Scientist: The target is SdhE, an FAD assembly factor from Rhodobacterales. The site is mostly helical, with exposed methionines and an isoleucine among many charged side chains.

The target sequence is: MSGIPYDQLKETPGAHAGETPEHRVKRLAMRSMRRGIKEMDIILTRYADDHLEDMSADELDLYEALLGENDQDLYQWVSGQQDAPEALSELISRIANHMQSR

The starting minibinder, 64 residues long, is: SDEDDDEWFEEMLRRVAEERRERLAAARAGGGETEDEVEAIVIEMVEATKRMYEKMKRRRAARQ

Here is the predicted structure of the unmutated complex.
Amino acid sequence: MSGIPYDQLKETPGAHAGETPEHRVKRLAMRSMRRGIKEMDIILTRYADDHLEDMSADELDLYEALLGENDQDLYQWVSGQQDAPEALSELISRIANHMQSR
Amino acid sequence: SDEDDDEWFEEMLRRVAEERRERLAAARAGGGETEDEVEAIVIEMVEATKRMYEKMKRRRAARQ
Repeated sequence: MSGIPYDQLKETPGAHAGETPEHRVKRLAMRSMRRGIKEMDIILTRYADDHLEDMSADELDLYEALLGENDQDLYQWVSGQQDAPEALSELISRIANHMQSR
Repeated sequence: SDEDDDEWFEEMLRRVAEERRERLAAARAGGGETEDEVEAIVIEMVEATKRMYEKMKRRRAARQ
């Protein structure tokens, strides 16, 4: 651990050590499309389709953290029914805006 | 590699087919989605998968 605040990542960084960026994108695409709530399937599929392959490593870290959240919570944040956690707030806003403009 | 992209594409389509079967079974049992809604979602997922696959192929071609 390099001293980076652990709470920003929510997951152990070494869980997918050695994974290439291409395999990471492929794995996160699969996770985006298979959610526990129909609305989140559609929302995240559309967002990943447009943005996933253009994300930086830091953006992928944040997106992967978002994918680890509960689907009912994600939906409440994206729909504006509840405030998102501060660490995810900007990303949730981008997904919400994308949903409305698509 | 091209083979890796093709394998991912086939696996993604297998997963979409599994999702379709599960959702149709739920719809027929009186779930919240109608069969028409399930088919519309499946089409969207397939088209998104195709677009991602084509982006992967284009990026590979640009790298040679």

How do they meet?

Colleague: The binder uses two helices. On the first, W8 and M12 lie against target K26, A29, M30 and M33. On the second, I41 meets target I42, and M45 meets target M33 and D41. Salt bridges surround these contacts. Every structure and binding outcome here is computed, with no measurement behind it.

Scientist: For the first round, does E37→R leave binding better or worse than the starting design, our baseline?

Colleague: Far worse, by prediction. Binder E37, in the second helix, has no steady target contact, yet with arginine the complex has no reliable arrangement. Repulsion from nearby target K38 is possible, but no lost contact explains it. The baseline stays, since only improvements carry forward.

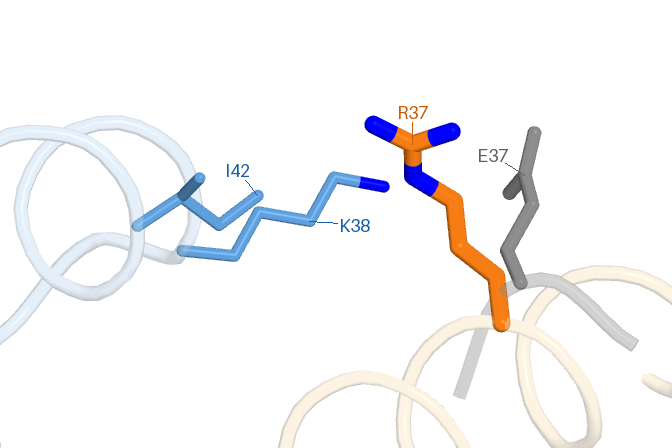
Binder E37→R near target K38 and I42, with the old side chain gray, the new one orange and target residues blue. Only one of the repeated predictions is pictured each time, with dashes for its possible hydrogen bonds; the text follows the consensus of the predictions, so the two can differ.

Scientist: How would binding shift if the binder took on K55→Y?

Colleague: It is predicted to weaken sharply. Binder K55, in the second helix, hydrogen-bonds to the backbone of target D49 and rests against target E53. The tyrosine variant cannot be placed with confidence. A bulky, neutral ring may suit this acidic patch less than a flexible, positive chain.

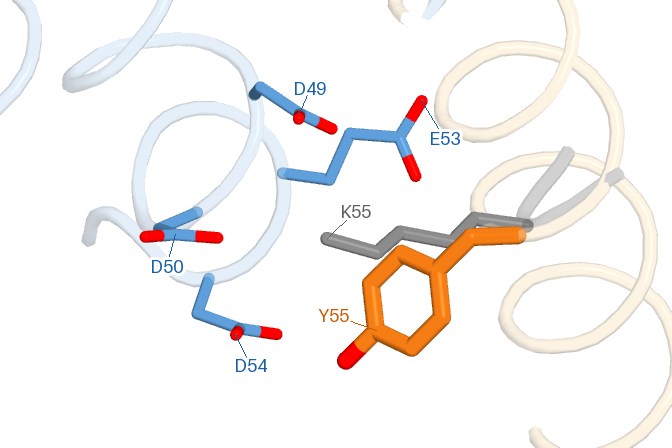
Binder K55→Y, laid onto the earlier design's pose, near target D49, D50, E53 and D54.

Scientist: What would you expect from R51→G?

Colleague: Expect weaker binding. Binder R51 lies along target D49 and forms a salt bridge with it, whereas glycine hardly reaches it. Glycine may also loosen the second helix. A new contact between binder M52 and target A29 apparently doesn't compensate.

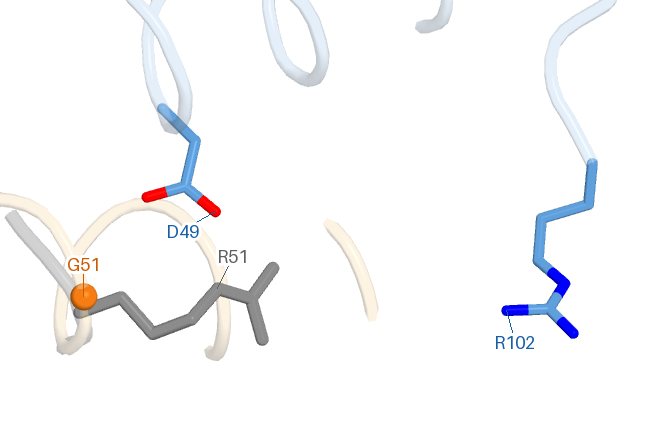
Binder R51→G near target D49 and R102.

Scientist: Sort E22→I with E44→S: stronger binder, weaker binder, or no change?

Colleague: A much weaker binder, as modelled. In the first helix, binder E22 pairs with target R34, while isoleucine finds no lasting partner. In the second, binder E44 trades its salt bridge to target R46 for a serine hydrogen bond. Either lost charge pair could be responsible.

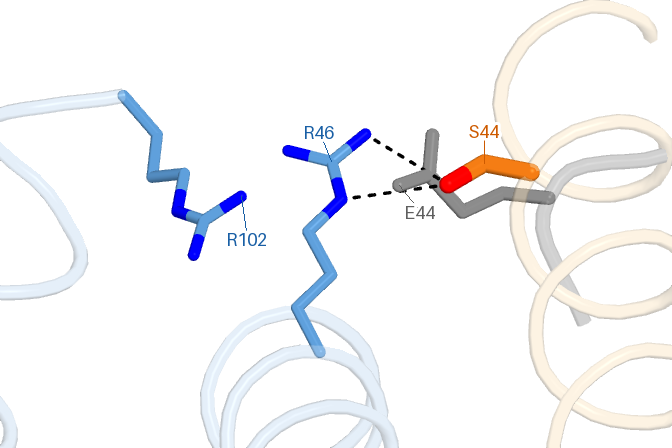
Binder E44→S near target R46 and R102.

Scientist: If a variant with D4→E and R23→E were built, would it beat the baseline?

Colleague: Probably not; it is predicted to fall far short. In the first helix, binder D4 only grazes target H23 and K26, while binder R23 forms a salt bridge with target D41. The variant's position is uncertain. Putting an acid opposite that aspartate is the likelier problem, though neither change is isolated.

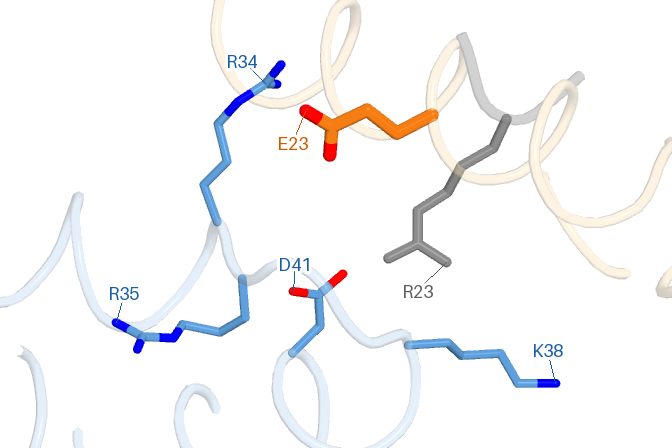
Binder R23→E, laid onto the earlier design's pose, near target R34, R35, K38 and D41.

Scientist: What's the verdict on E33→Q with M52→K?

Colleague: Unfavorable, with far weaker predicted binding. Binder E33, in the connecting loop, leans on target K38, and binder M52, in the second helix, on target D49. No dependable complex emerges afterward. Lysine might seem suited to an acidic neighbor, but partly burying a charge can be costly. The loop change could also contribute.

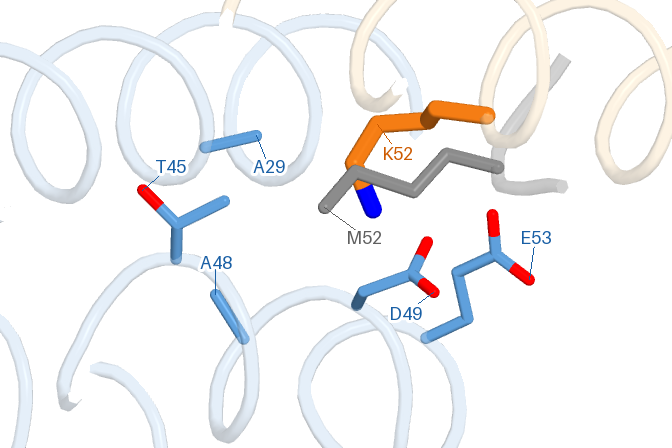
Binder M52→K near target A29, T45, A48, D49 and E53.

Scientist: Tell me whether E19→Q with E33→L leaves binding better or worse.

Colleague: Much worse, in the prediction. Binder E19, in the first helix, sits near the like-charged target D41, so neutralizing it looks helpful on paper. Leucine replaces the loop glutamate touching target K38. The variant has no convincing placement, leaving the cause unclear.

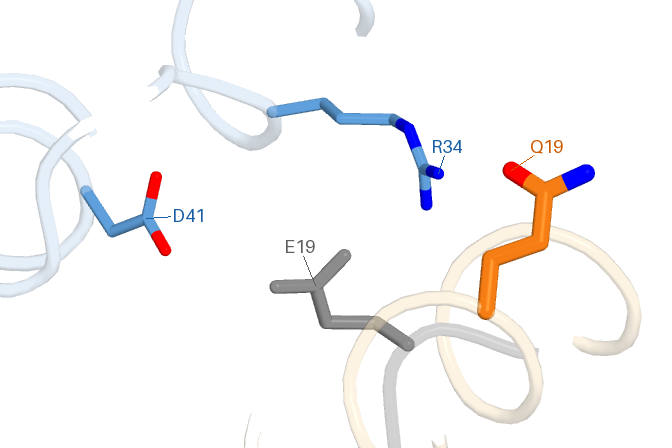
Binder E19→Q, laid onto the earlier design's pose, near target R34 and D41.

Scientist: How would binding shift with E44→M?

Colleague: It is predicted to strengthen. Binder position 44 gives up its salt bridge to target R46 and settles against target I42 and T45, while binder M12 loses contact with target A29. Covering that nonpolar surface plausibly pays more than an exposed charge pair, which competes with water. M44 joins the baseline.

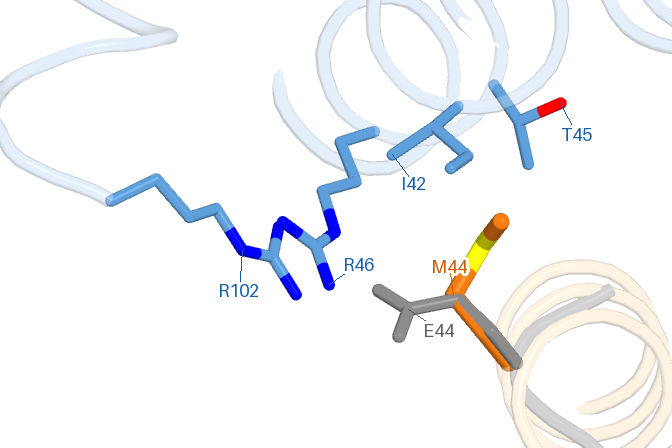
Binder E44→M near target I42, T45, R46 and R102.

Scientist: What would you expect from D4→E with V42→Y?

Colleague: Expect stronger binding, probably. In this baseline binder D4 hydrogen-bonds to target H23, and glutamate does the same. At binder position 42, in the second helix, neither valine nor tyrosine keeps a target contact. The contacts don't explain the gain, and both changes carry forward.

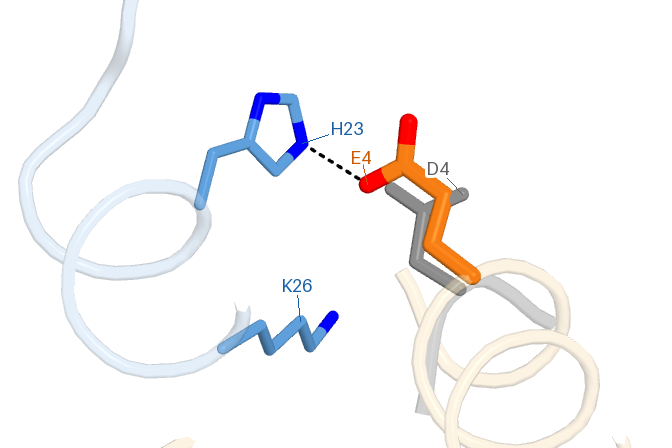
Binder D4→E near target H23 and K26.

Scientist: Which bin does M44→N go in: stronger, weaker, or no change?

Colleague: Weaker, by a wide predicted margin. Binder M44 covers target I42 and T45, while the shorter, polar asparagine only brushes target T45 and R46. That supports the idea that this position rewards nonpolar packing. Methionine stays.

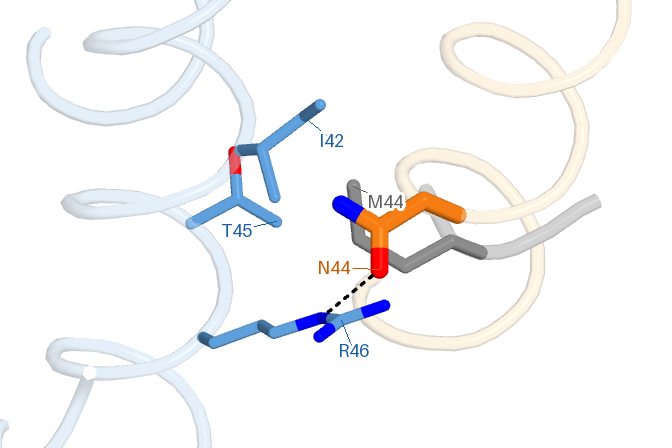
Binder M44→N near target I42, T45 and R46.

Scientist: Would a variant with M12→I and R59→H beat the baseline?

Colleague: Probably not; it falls short in the prediction. Isoleucine at binder position 12 still meets target M30 and M33. Binder R59, late in the second helix, has salt bridges to target E53 and D54; histidine retains only packing against E53. Binder M45 also gains contact with target T45. The cost could lie in the lost bridges or in branched isoleucine's fit.

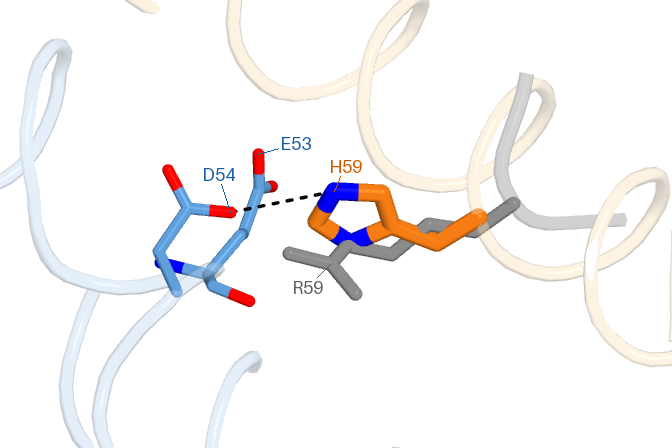
Binder R59→H near target E53 and D54.

Scientist: What's the verdict on R59→A alone?

Colleague: Neutral; predicted binding is about unchanged. Alanine loses the hold on target E53 and D54 altogether, so those bridges seem dispensable. That shifts suspicion in the previous round toward M12→I, without proving it. The baseline keeps R59.

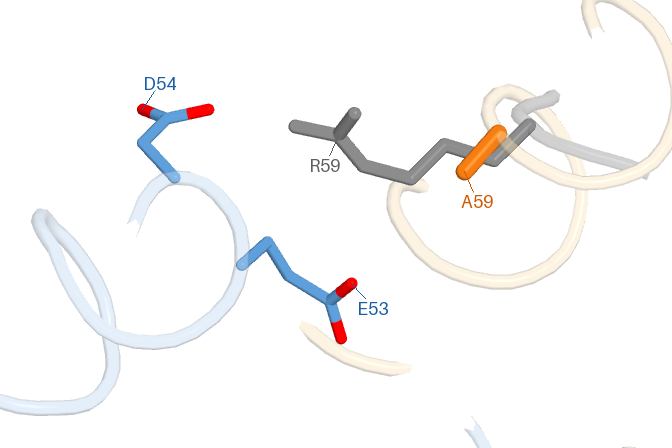
Binder R59→A near target E53 and D54.

Scientist: Does R15→K with R51→P leave binding better or worse?

Colleague: Far worse, as computed. Binder R15, in the first helix, only skims target M30 and R34, whereas binder R51 packs and pairs with target D49. The variant has no trustworthy bound pose. I suspect proline, which removes that charge and disrupts helical hydrogen bonding, though the lysine's share is unknown.

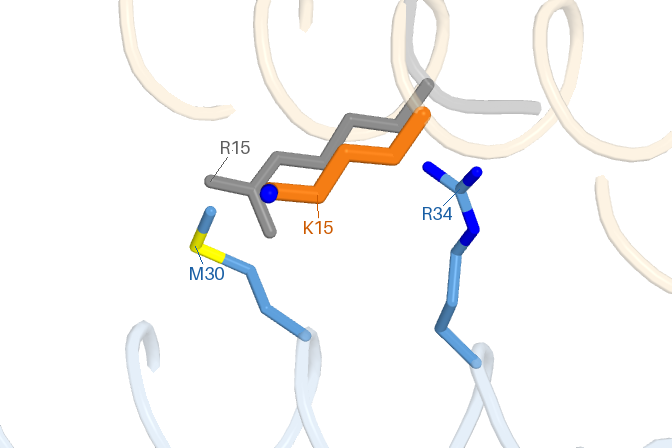
Binder R15→K, laid onto the earlier design's pose, near target M30 and R34.

Scientist: How would binding shift with R59→E?

Colleague: It is predicted to stay about level. Glutamate faces target E53 and D54 with like charge in place of salt bridges. Binder K55 gains a bridge to target D54, perhaps compensating, but loses its backbone bond to target D49. Binder R51 also loses packing there, and binder E19 loses a bridge to target R34. Position 59 looks tolerant, and the baseline stands.

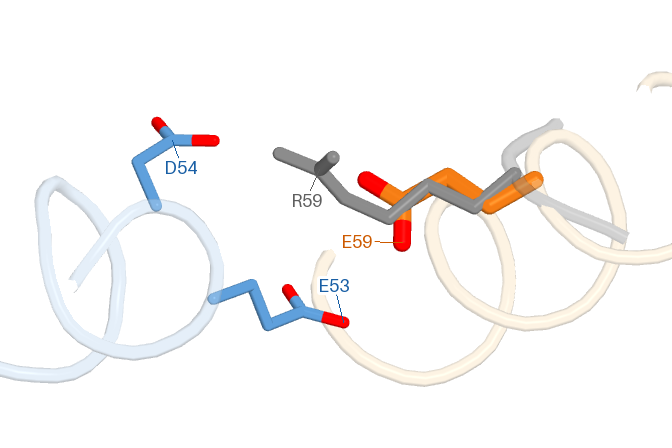
Binder R59→E near target E53 and D54.

Scientist: What would you expect if M45→K and V46→Q were applied?

Colleague: Expect stronger binding. At binder position 45, in the second helix, lysine preserves methionine's packing against target M33 and D41. It adds a salt bridge to that aspartate and a hydrogen bond to target M33's backbone. Binder position 46 has no steady target contact either way. Lysine's carbon chain and well-partnered charge are the likely explanation, though glutamine may contribute. Both enter the baseline.

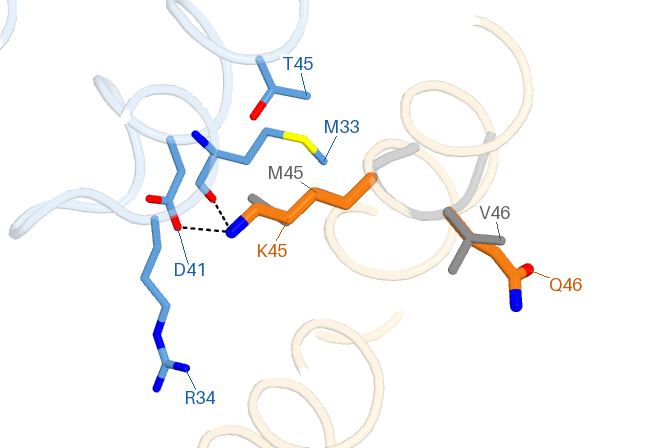
Binder M45→K and V46→Q near target M33, R34, D41 and T45.

Scientist: Sort S1→M with E33→W: stronger, weaker, or no change?

Colleague: No real change is predicted. Binder S1, at the chain's tip, scarcely touches target E22, and methionine finds no stable contact. Tryptophan rests on target K38 as glutamate does. Binder E37 gains packing there too, while binder R23 loses its bridge to target D41 and approaches the positive target R34. These shifts may cancel, and neither change is kept.

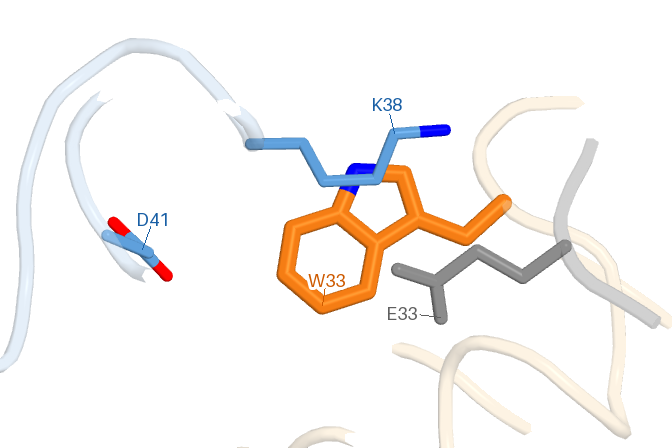
Binder E33→W near target K38 and D41.

Scientist: Assuming E4→A with E33→Y were built, would it beat the baseline?

Colleague: Probably not; they are modelled as about even. Alanine drops the hydrogen bond to target H23 and just grazes target K26. Tyrosine keeps the loop against target K38 and adds a bond to its backbone. Binder E37 gains packing on that lysine, binder R23 nears target R34, and binder M52 trades target M33 for A29. Gains may offset losses, or all may be minor. The baseline stays.

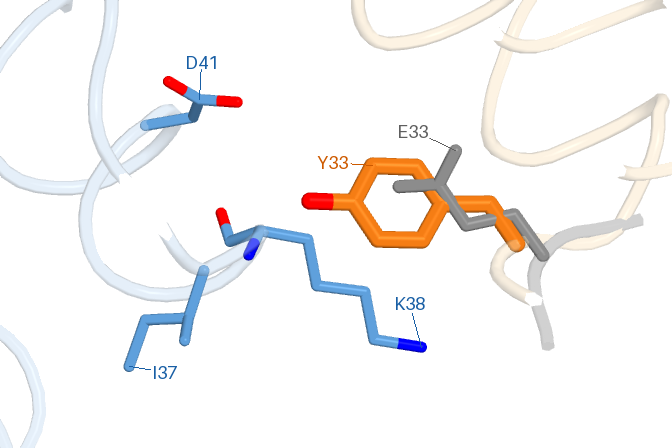
Binder E33→Y near target I37, K38 and D41.

Scientist: What's the verdict on W8→L?

Colleague: Unfavorable, with much weaker predicted binding. Binder W8 lies across target K26 and M30 and hydrogen-bonds to that lysine's backbone. Leucine touches target H23 and K26, but loses target M30 and has no side-chain hydrogen-bond donor. Binder M12 and M52 also lose target M33, suggesting that the large ring helps seat the wider interface. Tryptophan stays.

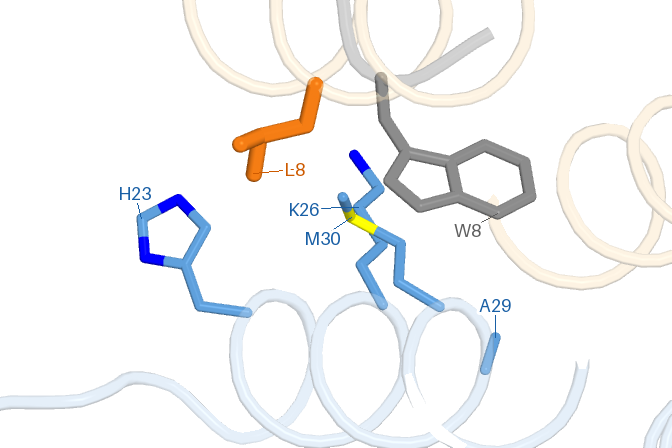
Binder W8→L near target H23, K26, A29 and M30.

Scientist: Which design comes out best overall?

Colleague: The one carrying D4→E, V42→Y, E44→M, M45→K and V46→Q. It is predicted to bind far better than the start, with a confidently modelled interface.

Its sequence is: SDEEDDEWFEEMLRRVAEERRERLAAARAGGGETEDEVEAIYIMKQEATKRMYEKMKRRRAARQ

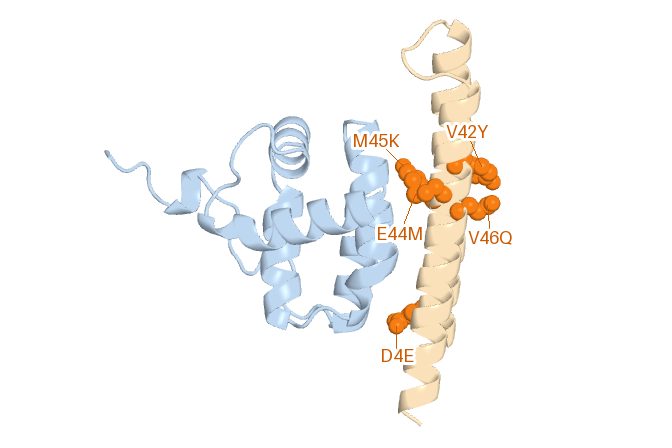
The whole final complex, with the target pale blue, the binder pale orange and side chains that differ from the start as orange spheres.

Scientist: So what does this target want from a binder?

Colleague: The predictions favor nonpolar packing combined with well-partnered charges. On the binder, that means tryptophan at 8 against target K26 and M30, methionine at 44 over target I42 and T45, and probably methionine at 12 against target M30 and M33. They favor long, positive side chains at binder 51 and 55, facing target D49 and E53, and probably at 45 and 23, facing target D41. Binder 59 is forgiving, and the loop at 33 appears to accept aromatic rings.

They disfavor leucine at binder 8, short polar residues at 44, glycine or proline at 51, tyrosine at 55 and arginine at 37. Lysine at 52 is suspect, though only from a paired change. Salt bridges need judging individually: those at binder 59 can go at little predicted cost, and the one at 44 is better traded for packing.